The target is a C-type lectin domain-containing protein from Characiphysae.

Target sequence: MRDQIQTEKEKLQNKLSNIAEEFKNPEWISFRSSLYYMSAEEKDWIQSRDDCRNRGADLVIIKSREEQDFIEMLRRGNRAWIGLSDQTTEGTWKWVDGTALTTDFWWSREPNNFNGNEDCVVTGYNPDDGRPVISILNTWNDDSCVSRSFWICEKNFPF

Starting binder: DLDEAEELFEQLQKMYQDAQDFILEMVRGIEDPEERYEFYKESNKILKPILKFLVKQLLEILDNQ

All structures and outcomes here are computed rather than measured, with each predicted complex scored at its interface.

## Trial 1

What follows from p.Tyr16Phe and p.Lys48Glu? Binder Tyr16 rests against target Phe23, Phe157 and Phe159 and hydrogen-bonds to Ser30, while binder Lys48 leans on Phe23.

The pair is predicted to bind better and becomes the working design. Phe16 keeps only target Phe159, Glu48 still meets Phe23, and binder Asn44 now bonds to the backbone of target Ser30. Removing the hydroxyl may let neighbors settle around Ser30, though neither substitution is tested alone.

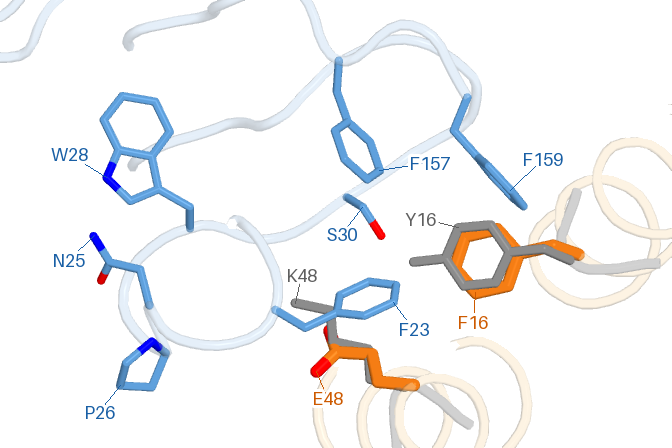
Substitutions p.Tyr16Phe and p.Lys48Glu near target Phe23, Ser30, Phe157 and Phe159, with old side chains gray, new ones orange and target residues blue. Here and below, any dashes link polar atoms that lie close in one sampled model; the text follows the consensus of the predictions, so the two can differ.

## Trial 2

How do p.Leu2Met, p.Gln20Arg and p.Glu48Arg fare? Binder Leu2 touches target Ile5, Glu8 and Lys9, binder Gln20 hydrogen-bonds to target Ser30 and Arg32, and binder Glu48 lies against target Phe23.

Predicted affinity is far lower. Met2 stays on the same target helix and both arginines find backbone partners, but binder Asn44 loses its backbone bond to target Ser30. Long, positive side chains may crowd this region, which already holds target Arg32.

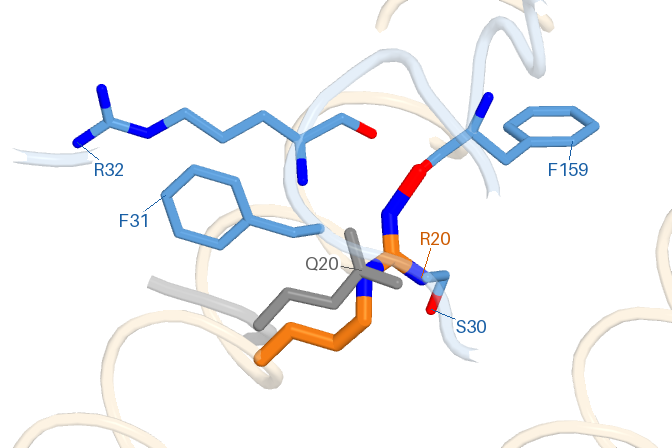
Substitution p.Gln20Arg beside target Ser30, Phe31, Arg32 and Phe159.

## Trial 3

What about p.Leu2Asn, p.Tyr37Asp and p.Tyr40Ala? Binder Leu2 sits by target Glu8 and Lys9, while the two tyrosines together cover target Ile29, Phe70, Met73, Leu74 and Arg76.

The result is a large predicted loss. The binder shifts, Asp37 retains only target Arg76, and Asn2 and Ala40 hardly reach the target. Stripping both rings from a mostly hydrophobic patch is the likeliest cause.

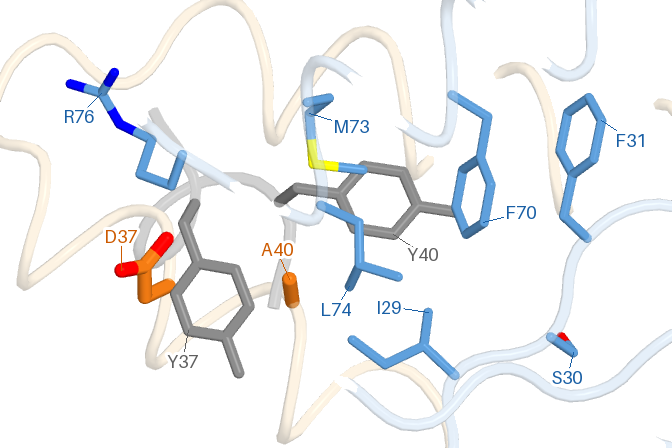
Substitutions p.Tyr37Asp and p.Tyr40Ala facing target Ile29, Phe70, Met73, Leu74 and Arg76.

## Trial 4

Binder Glu34 forms a salt bridge with target Arg76, and binder Asn44 hydrogen-bonds to target Ser30. Where do p.Glu34Lys and p.Asn44Gly lead?

The change is computed to be unfavorable. Lys34 only grazes the arginine, and Gly44 makes no lasting contact. Both polar links disappear, and glycine may also loosen the helix.

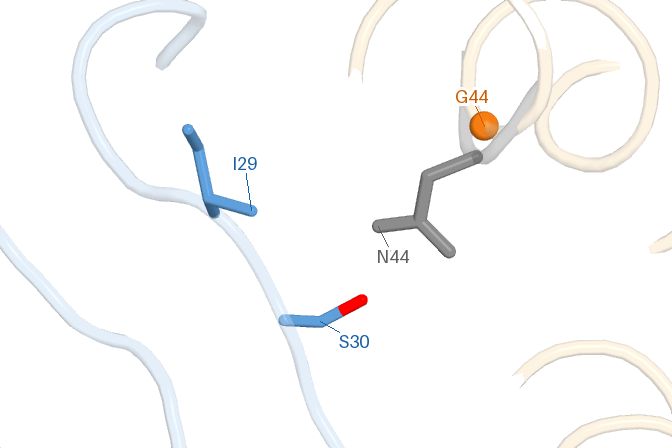
Substitution p.Asn44Gly next to target Ile29 and Ser30.

## Trial 5

What happens with p.Leu2Asp and p.Glu34Asp? Binder Leu2 contacts target Ile5, Glu8 and Lys9, and binder Glu34 pairs with target Arg76.

Predicted affinity is about the same, so the working design stays. Asp2 sits near the like charge of target Glu8, and Asp34 gives up the salt bridge. Neither original contact seems essential, which points toward Asn44 as the costlier loss in trial 4.

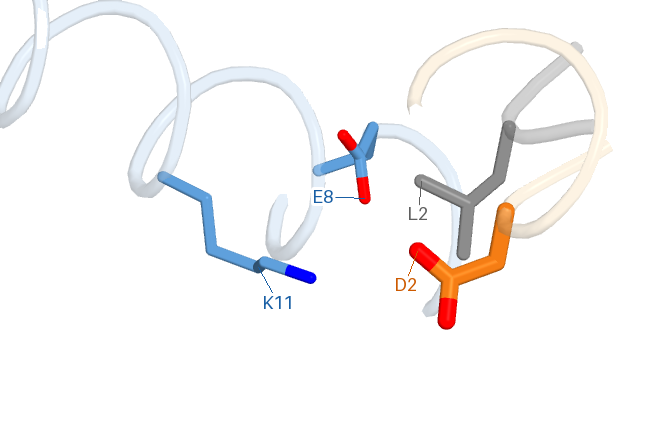
Substitution p.Leu2Asp near target Glu8 and Lys11, with the old binder laid onto the new pose.

## Trial 6

Binder Leu51 nestles against target Phe23 and Phe159, while binder Asp63 just brushes target Gln13. What do p.Leu51Phe and p.Asp63Asn bring?

They bring a predicted gain, and both are carried forward. Phe51 lies against target Ile19 and Phe23, Asn63 hydrogen-bonds to Gln13, and binder Glu48 gains a bond to target Ser30. A broader ring plausibly suits this hydrophobic surface, but the new polar links may contribute too.

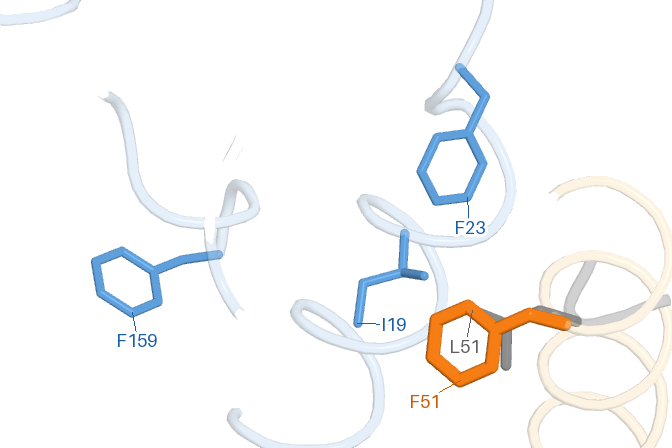
Substitution p.Leu51Phe among target Ile19, Phe23 and Phe159.

## Trial 7

How does the complex respond to p.Asp21Arg, p.Glu48Arg and p.Leu59Trp? Binder Asp21 pairs with target Arg32, binder Glu48 meets target Phe23 and Ser30, and binder Leu59 touches target Gln13, Leu16 and Ser17.

This variant is predicted to bind worse. Arg21 finds target Glu66 but lies near the positive Arg32, and Arg48 trades Ser30 for the Trp28 backbone. Both Trp59 and binder Phe9 lose target Leu16. Charge repulsion and disturbed packing could each be responsible.

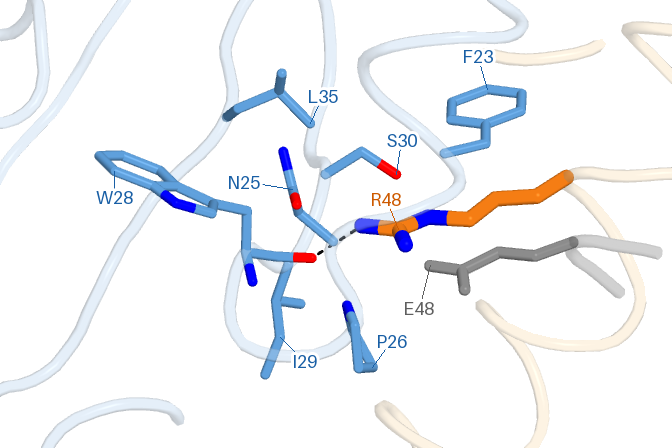
Substitution p.Glu48Arg near target Phe23, Trp28 and Ser30.

## Trial 8

Binder Gln13 hydrogen-bonds to target Ser33, and binder Leu24 and Tyr37 flank target Met73, reaching Phe70 and Leu74 respectively. What comes of p.Gln13His, p.Leu24Met and p.Tyr37Phe?

The trio is superior by the score and enters the working design. His13 bonds to the backbone of target Arg32 and rests on Ser33 and Phe157. Met24 keeps target Asp69, Phe70 and Met73 but leaves Phe31, and Phe37 preserves the tyrosine's contacts. Histidine's combination of ring and hydrogen bonding may explain the gain, though it is not isolated.

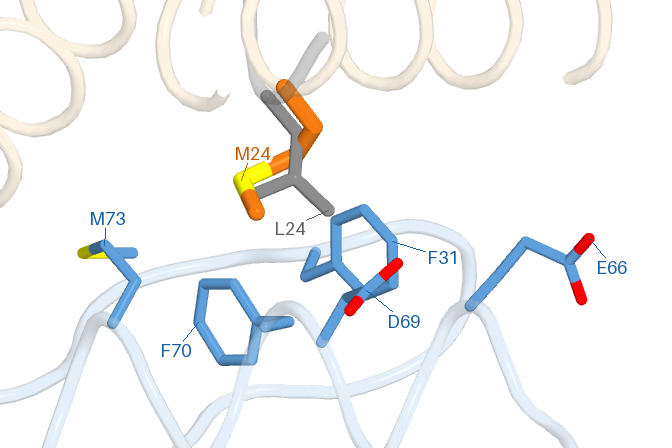
Substitution p.Leu24Met beside target Phe31, Asp69, Phe70 and Met73.

## Trial 9

What is the effect of p.Phe51Trp, p.Leu58Phe and p.Leu62Phe? Binder Phe51 covers target Ile19 and Phe23, binder Leu58 touches target Leu16, and binder Leu62 meets target Lys9, Leu12 and Gln13.

Predicted affinity is lower. Trp51 reaches no new partner, Phe58 moves from target Leu16 to Leu12, and Phe62 loses Gln13 and a backbone hydrogen bond to Lys9. The larger rings probably fit less neatly along this target helix.

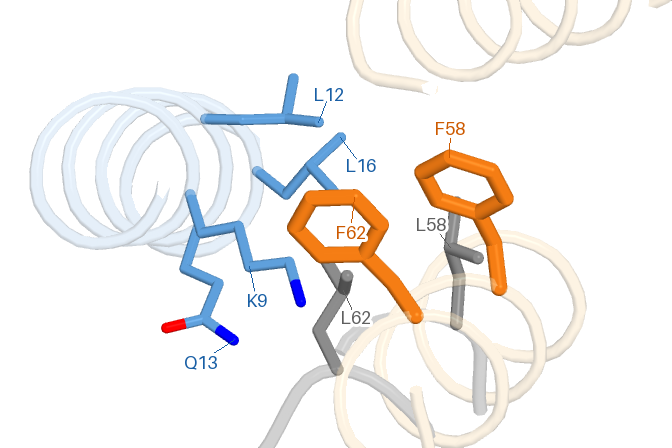
Substitutions p.Leu62Phe and p.Leu58Phe along target Lys9, Leu12, Gln13 and Leu16.

## Trial 10

Binder Leu2 lies against target Glu8, Lys9 and Leu12, and binder Gln65 skims Lys9. What do p.Leu2Phe and p.Gln65Asn do at the ends of the chain?

The score is essentially unchanged, and neither is kept. Both new residues repeat the old contacts, suggesting that the binder's ends are tolerant.

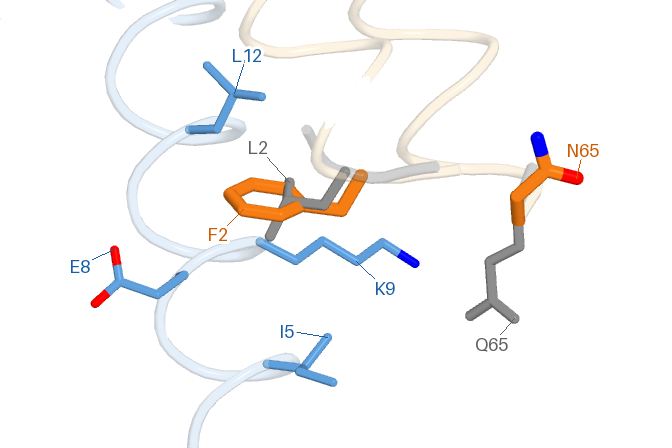
Substitutions p.Leu2Phe and p.Gln65Asn near target Ile5, Glu8, Lys9 and Leu12.

## Trial 11

How do p.Glu6Leu, p.Glu34Arg and p.Asn44Asp turn out? Binder Glu6 touches target Leu12, binder Glu34 touches target Arg76, and binder Asn44 hydrogen-bonds to target Ser30, including its backbone.

Together they are computed to be unfavorable. Leu6 and Asp44 make only glancing contact, and Arg34 has no stable partner. Aspartate lacks asparagine's hydrogen-bond donor, which could explain the lost hold on Ser30.

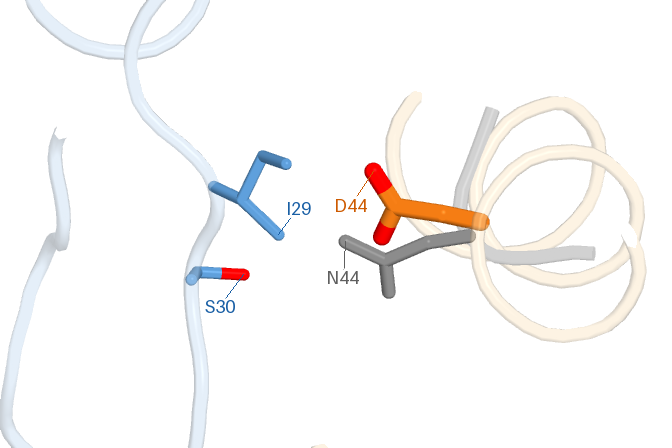
Substitution p.Asn44Asp beside target Ile29 and Ser30.

## Trial 12

Binder Leu2 contacts target Glu8, Lys9 and Leu12, binder Arg36 grazes target Met73 and Ile136, and binder Phe51 rests on target Ile19 and Phe23. What results from p.Leu2Phe, p.Arg36Leu and p.Phe51Leu?

The variant is predicted to bind much worse. The pose shifts and Phe2 loses contact, although Leu36 settles on target Met73 and Leu51 adds Phe159. Binder Phe9 and His13 also lose partners. Since Phe2 is tolerated in trial 10, suspicion falls on positions 36 and 51.

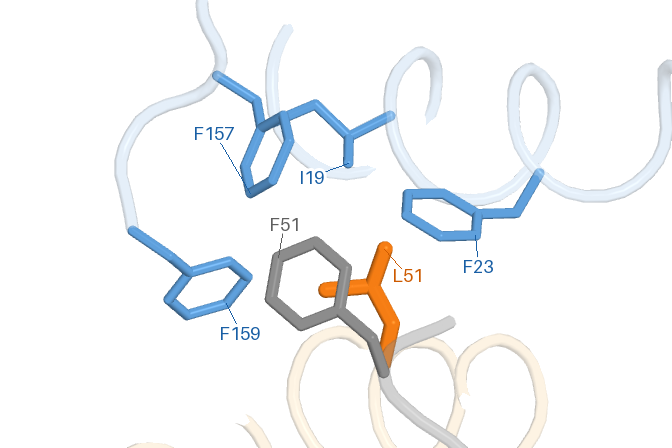
Substitution p.Phe51Leu among target Ile19, Phe23, Phe157 and Phe159.

## Trial 13

What do p.Phe37Val and p.Lys52Ala change? Binder Phe37 spans target Ile29, Met73, Leu74 and Arg76, and binder Lys52 touches target Ala20.

Predicted binding is about level, leaving the working design as it is. Val37 holds target Met73 and Arg76, Ala52 adds Phe23, and binder Lys41 takes up target Ile29. A smaller hydrophobic residue apparently suffices at 37 in this setting.

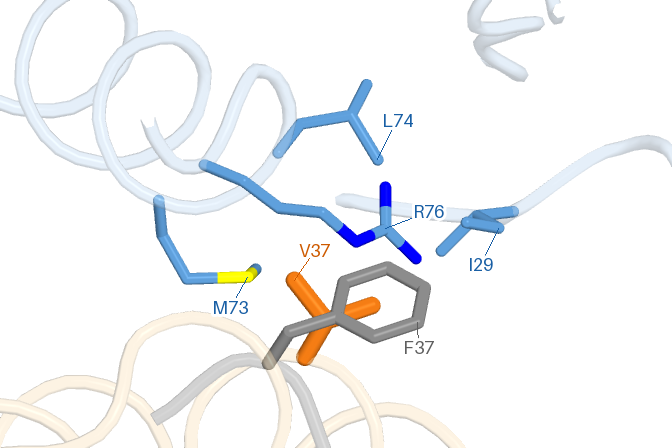
Substitution p.Phe37Val facing target Ile29, Met73, Leu74 and Arg76.

## Trial 14

Binder Ala5 scarcely reaches target Leu12, binder Glu6 lies against it, and the binder's own Leu12 has no lasting target contact. How do p.Ala5Ile, p.Glu6Asp and p.Leu12Ala perform?

Predicted affinity is higher, and all three join the working design. Ile5 packs against target Leu12, binder Asp6 and Glu10 form salt bridges with target Lys15, and Ala12 remains out of contact. Hydrophobic cover beside complementary charge probably suits this helix, though the credit cannot be divided.

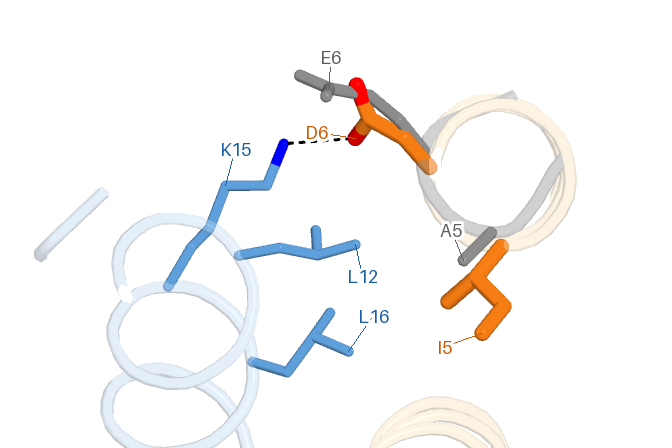
Substitutions p.Glu6Asp and p.Ala5Ile beside target Leu12, Lys15 and Leu16.

## Trial 15

Where do p.Leu2Asn, p.Met24Phe and p.Pro33Asp take the design? Binder Leu2 meets target Glu8 and Lys9, binder Met24 meets target Asp69, Phe70 and Met73, and binder Pro33 meets target Arg76.

This set is far inferior by the score. Asn2 keeps target Lys9, Phe24 adds Phe31, and Asp33 stays on Arg76, but binder His13 loses target Arg32 and Ser33. The local contacts explain little; a rigid ring at 24 might push the helix out of place.

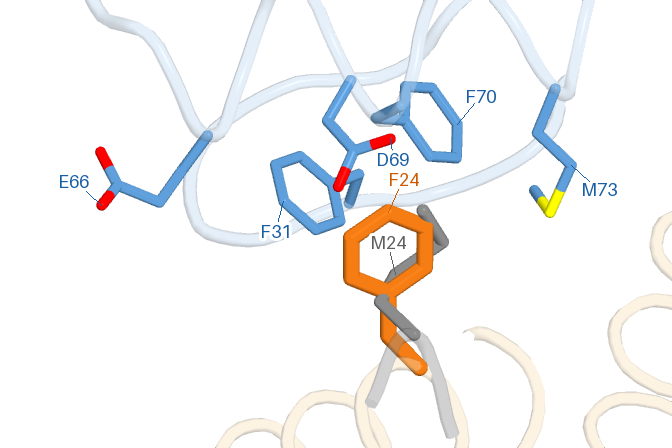
Substitution p.Met24Phe against target Phe31, Asp69, Phe70 and Met73.

## Trial 16

Binder Lys41 brushes target Ile29, and binder Asn44 bonds to both the side chain and backbone of target Ser30. What follows from p.Lys41Tyr and p.Asn44His?

A predicted loss follows. Tyr41 gets no firmer grip, His44 drops the backbone bond, and binder His13 lets go of target Arg32 and Ser33. Asparagine's compact amide seems hard to replace.

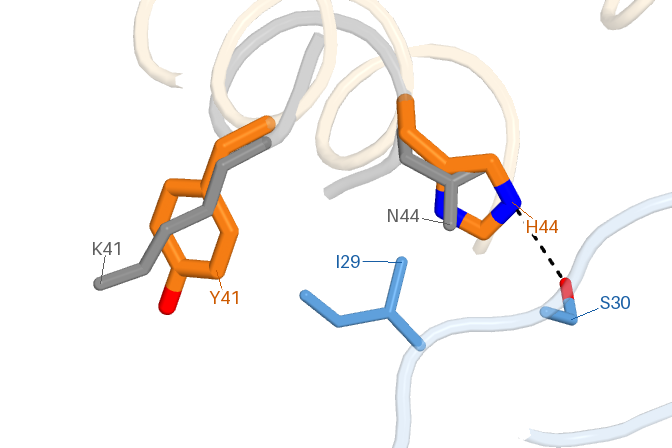
Substitutions p.Asn44His and p.Lys41Tyr near target Ile29 and Ser30.

## Trial 17

What happens under p.Asp21Ser, p.Leu58Tyr and p.Leu62Asn? Binder Asp21 forms a salt bridge with target Arg32, binder Leu58 skims target Leu16, and binder Leu62 rests on target Lys9, Leu12 and Gln13.

The combination is computed to be strongly unfavorable. Ser21 offers only a hydrogen bond, Tyr58 and Asn62 lose touch with the target, and binder Asp6 parts from target Lys15. Losing Leu62's hydrophobic packing may unseat this end of the binder.

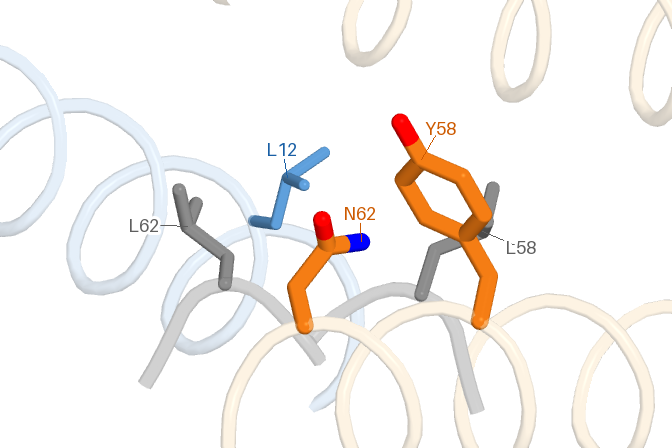
Substitutions p.Leu62Asn and p.Leu58Tyr near target Leu12, with the old binder laid onto the new pose.

## Trial 18

Binder Phe16 contacts target Phe157, and binder Glu48 touches target Phe23 and bonds to Ser30. How do p.Phe16Arg and p.Glu48Phe compare?

They are predicted to bind worse. Arg16 bonds to the backbone of target Arg32, and Phe48 spreads across Glu22, Phe23, Ser30 and Phe157 but forfeits the hydrogen bond. Binder Ile5 and Asp6 lose target Leu12. Placing a charge among aromatic rings may cost more than the added contacts return.

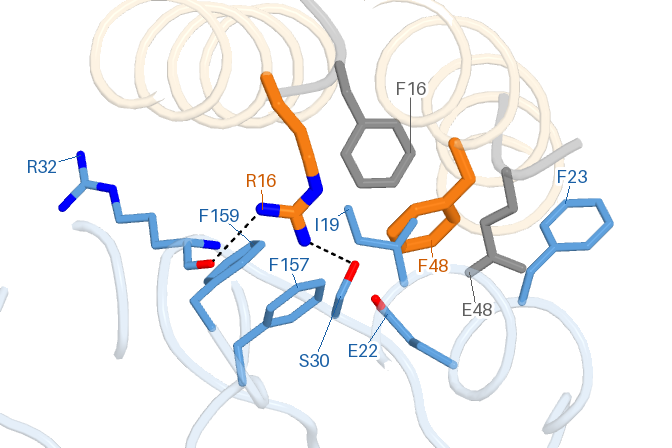
Substitutions p.Glu48Phe and p.Phe16Arg near target Phe23, Ser30, Arg32 and Phe157.

## What the target wants

The best design comes from trial 14 and combines the substitutions of trials 1, 6, 8 and 14. Its modelled interface is confident, and it is predicted to bind far better than the start.

Final binder: DLDEIDELFEQAHKMFQDAQDFIMEMVRGIEDPEERFEFYKESNKILEPIFKFLVKQLLEILNNQ

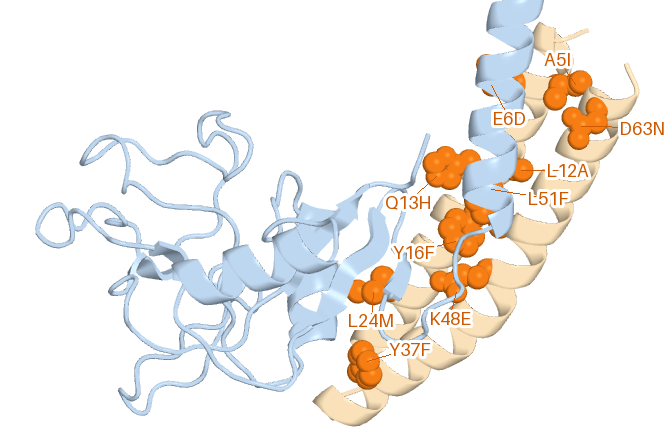
The whole final complex, with the target pale blue, the binder pale orange and side chains that differ from the start as orange spheres.

The predictions favor hydrophobic cover on two target surfaces. Binder Ile5, Phe9, Phe16, Phe51, Val55, Leu59 and Leu62 cover the one formed by target Leu12, Leu16, Ile19, Phe23, Phe157 and Phe159. Binder Met24, Phe37 and Tyr40 cover the one around target Phe70 and Met73, with valine tolerated at 37.

Between these, the predictions favor hydrogen bonds from binder His13, Gln20, Asn44 and Glu48 to the target stretch from Ser30 to Ser33. Acidic residues at binder positions 6, 10 and 21 complement target Lys15 and Arg32, while the chain ends appear more forgiving.

Since every trial combines substitutions, the cautions are inferences. The predictions argue against arginine at binder positions 16, 20, 21 and 48, replacing Asn44, stripping both rings from 37 and 40, and trading the leucines at 58 and 62 for bulky or polar residues.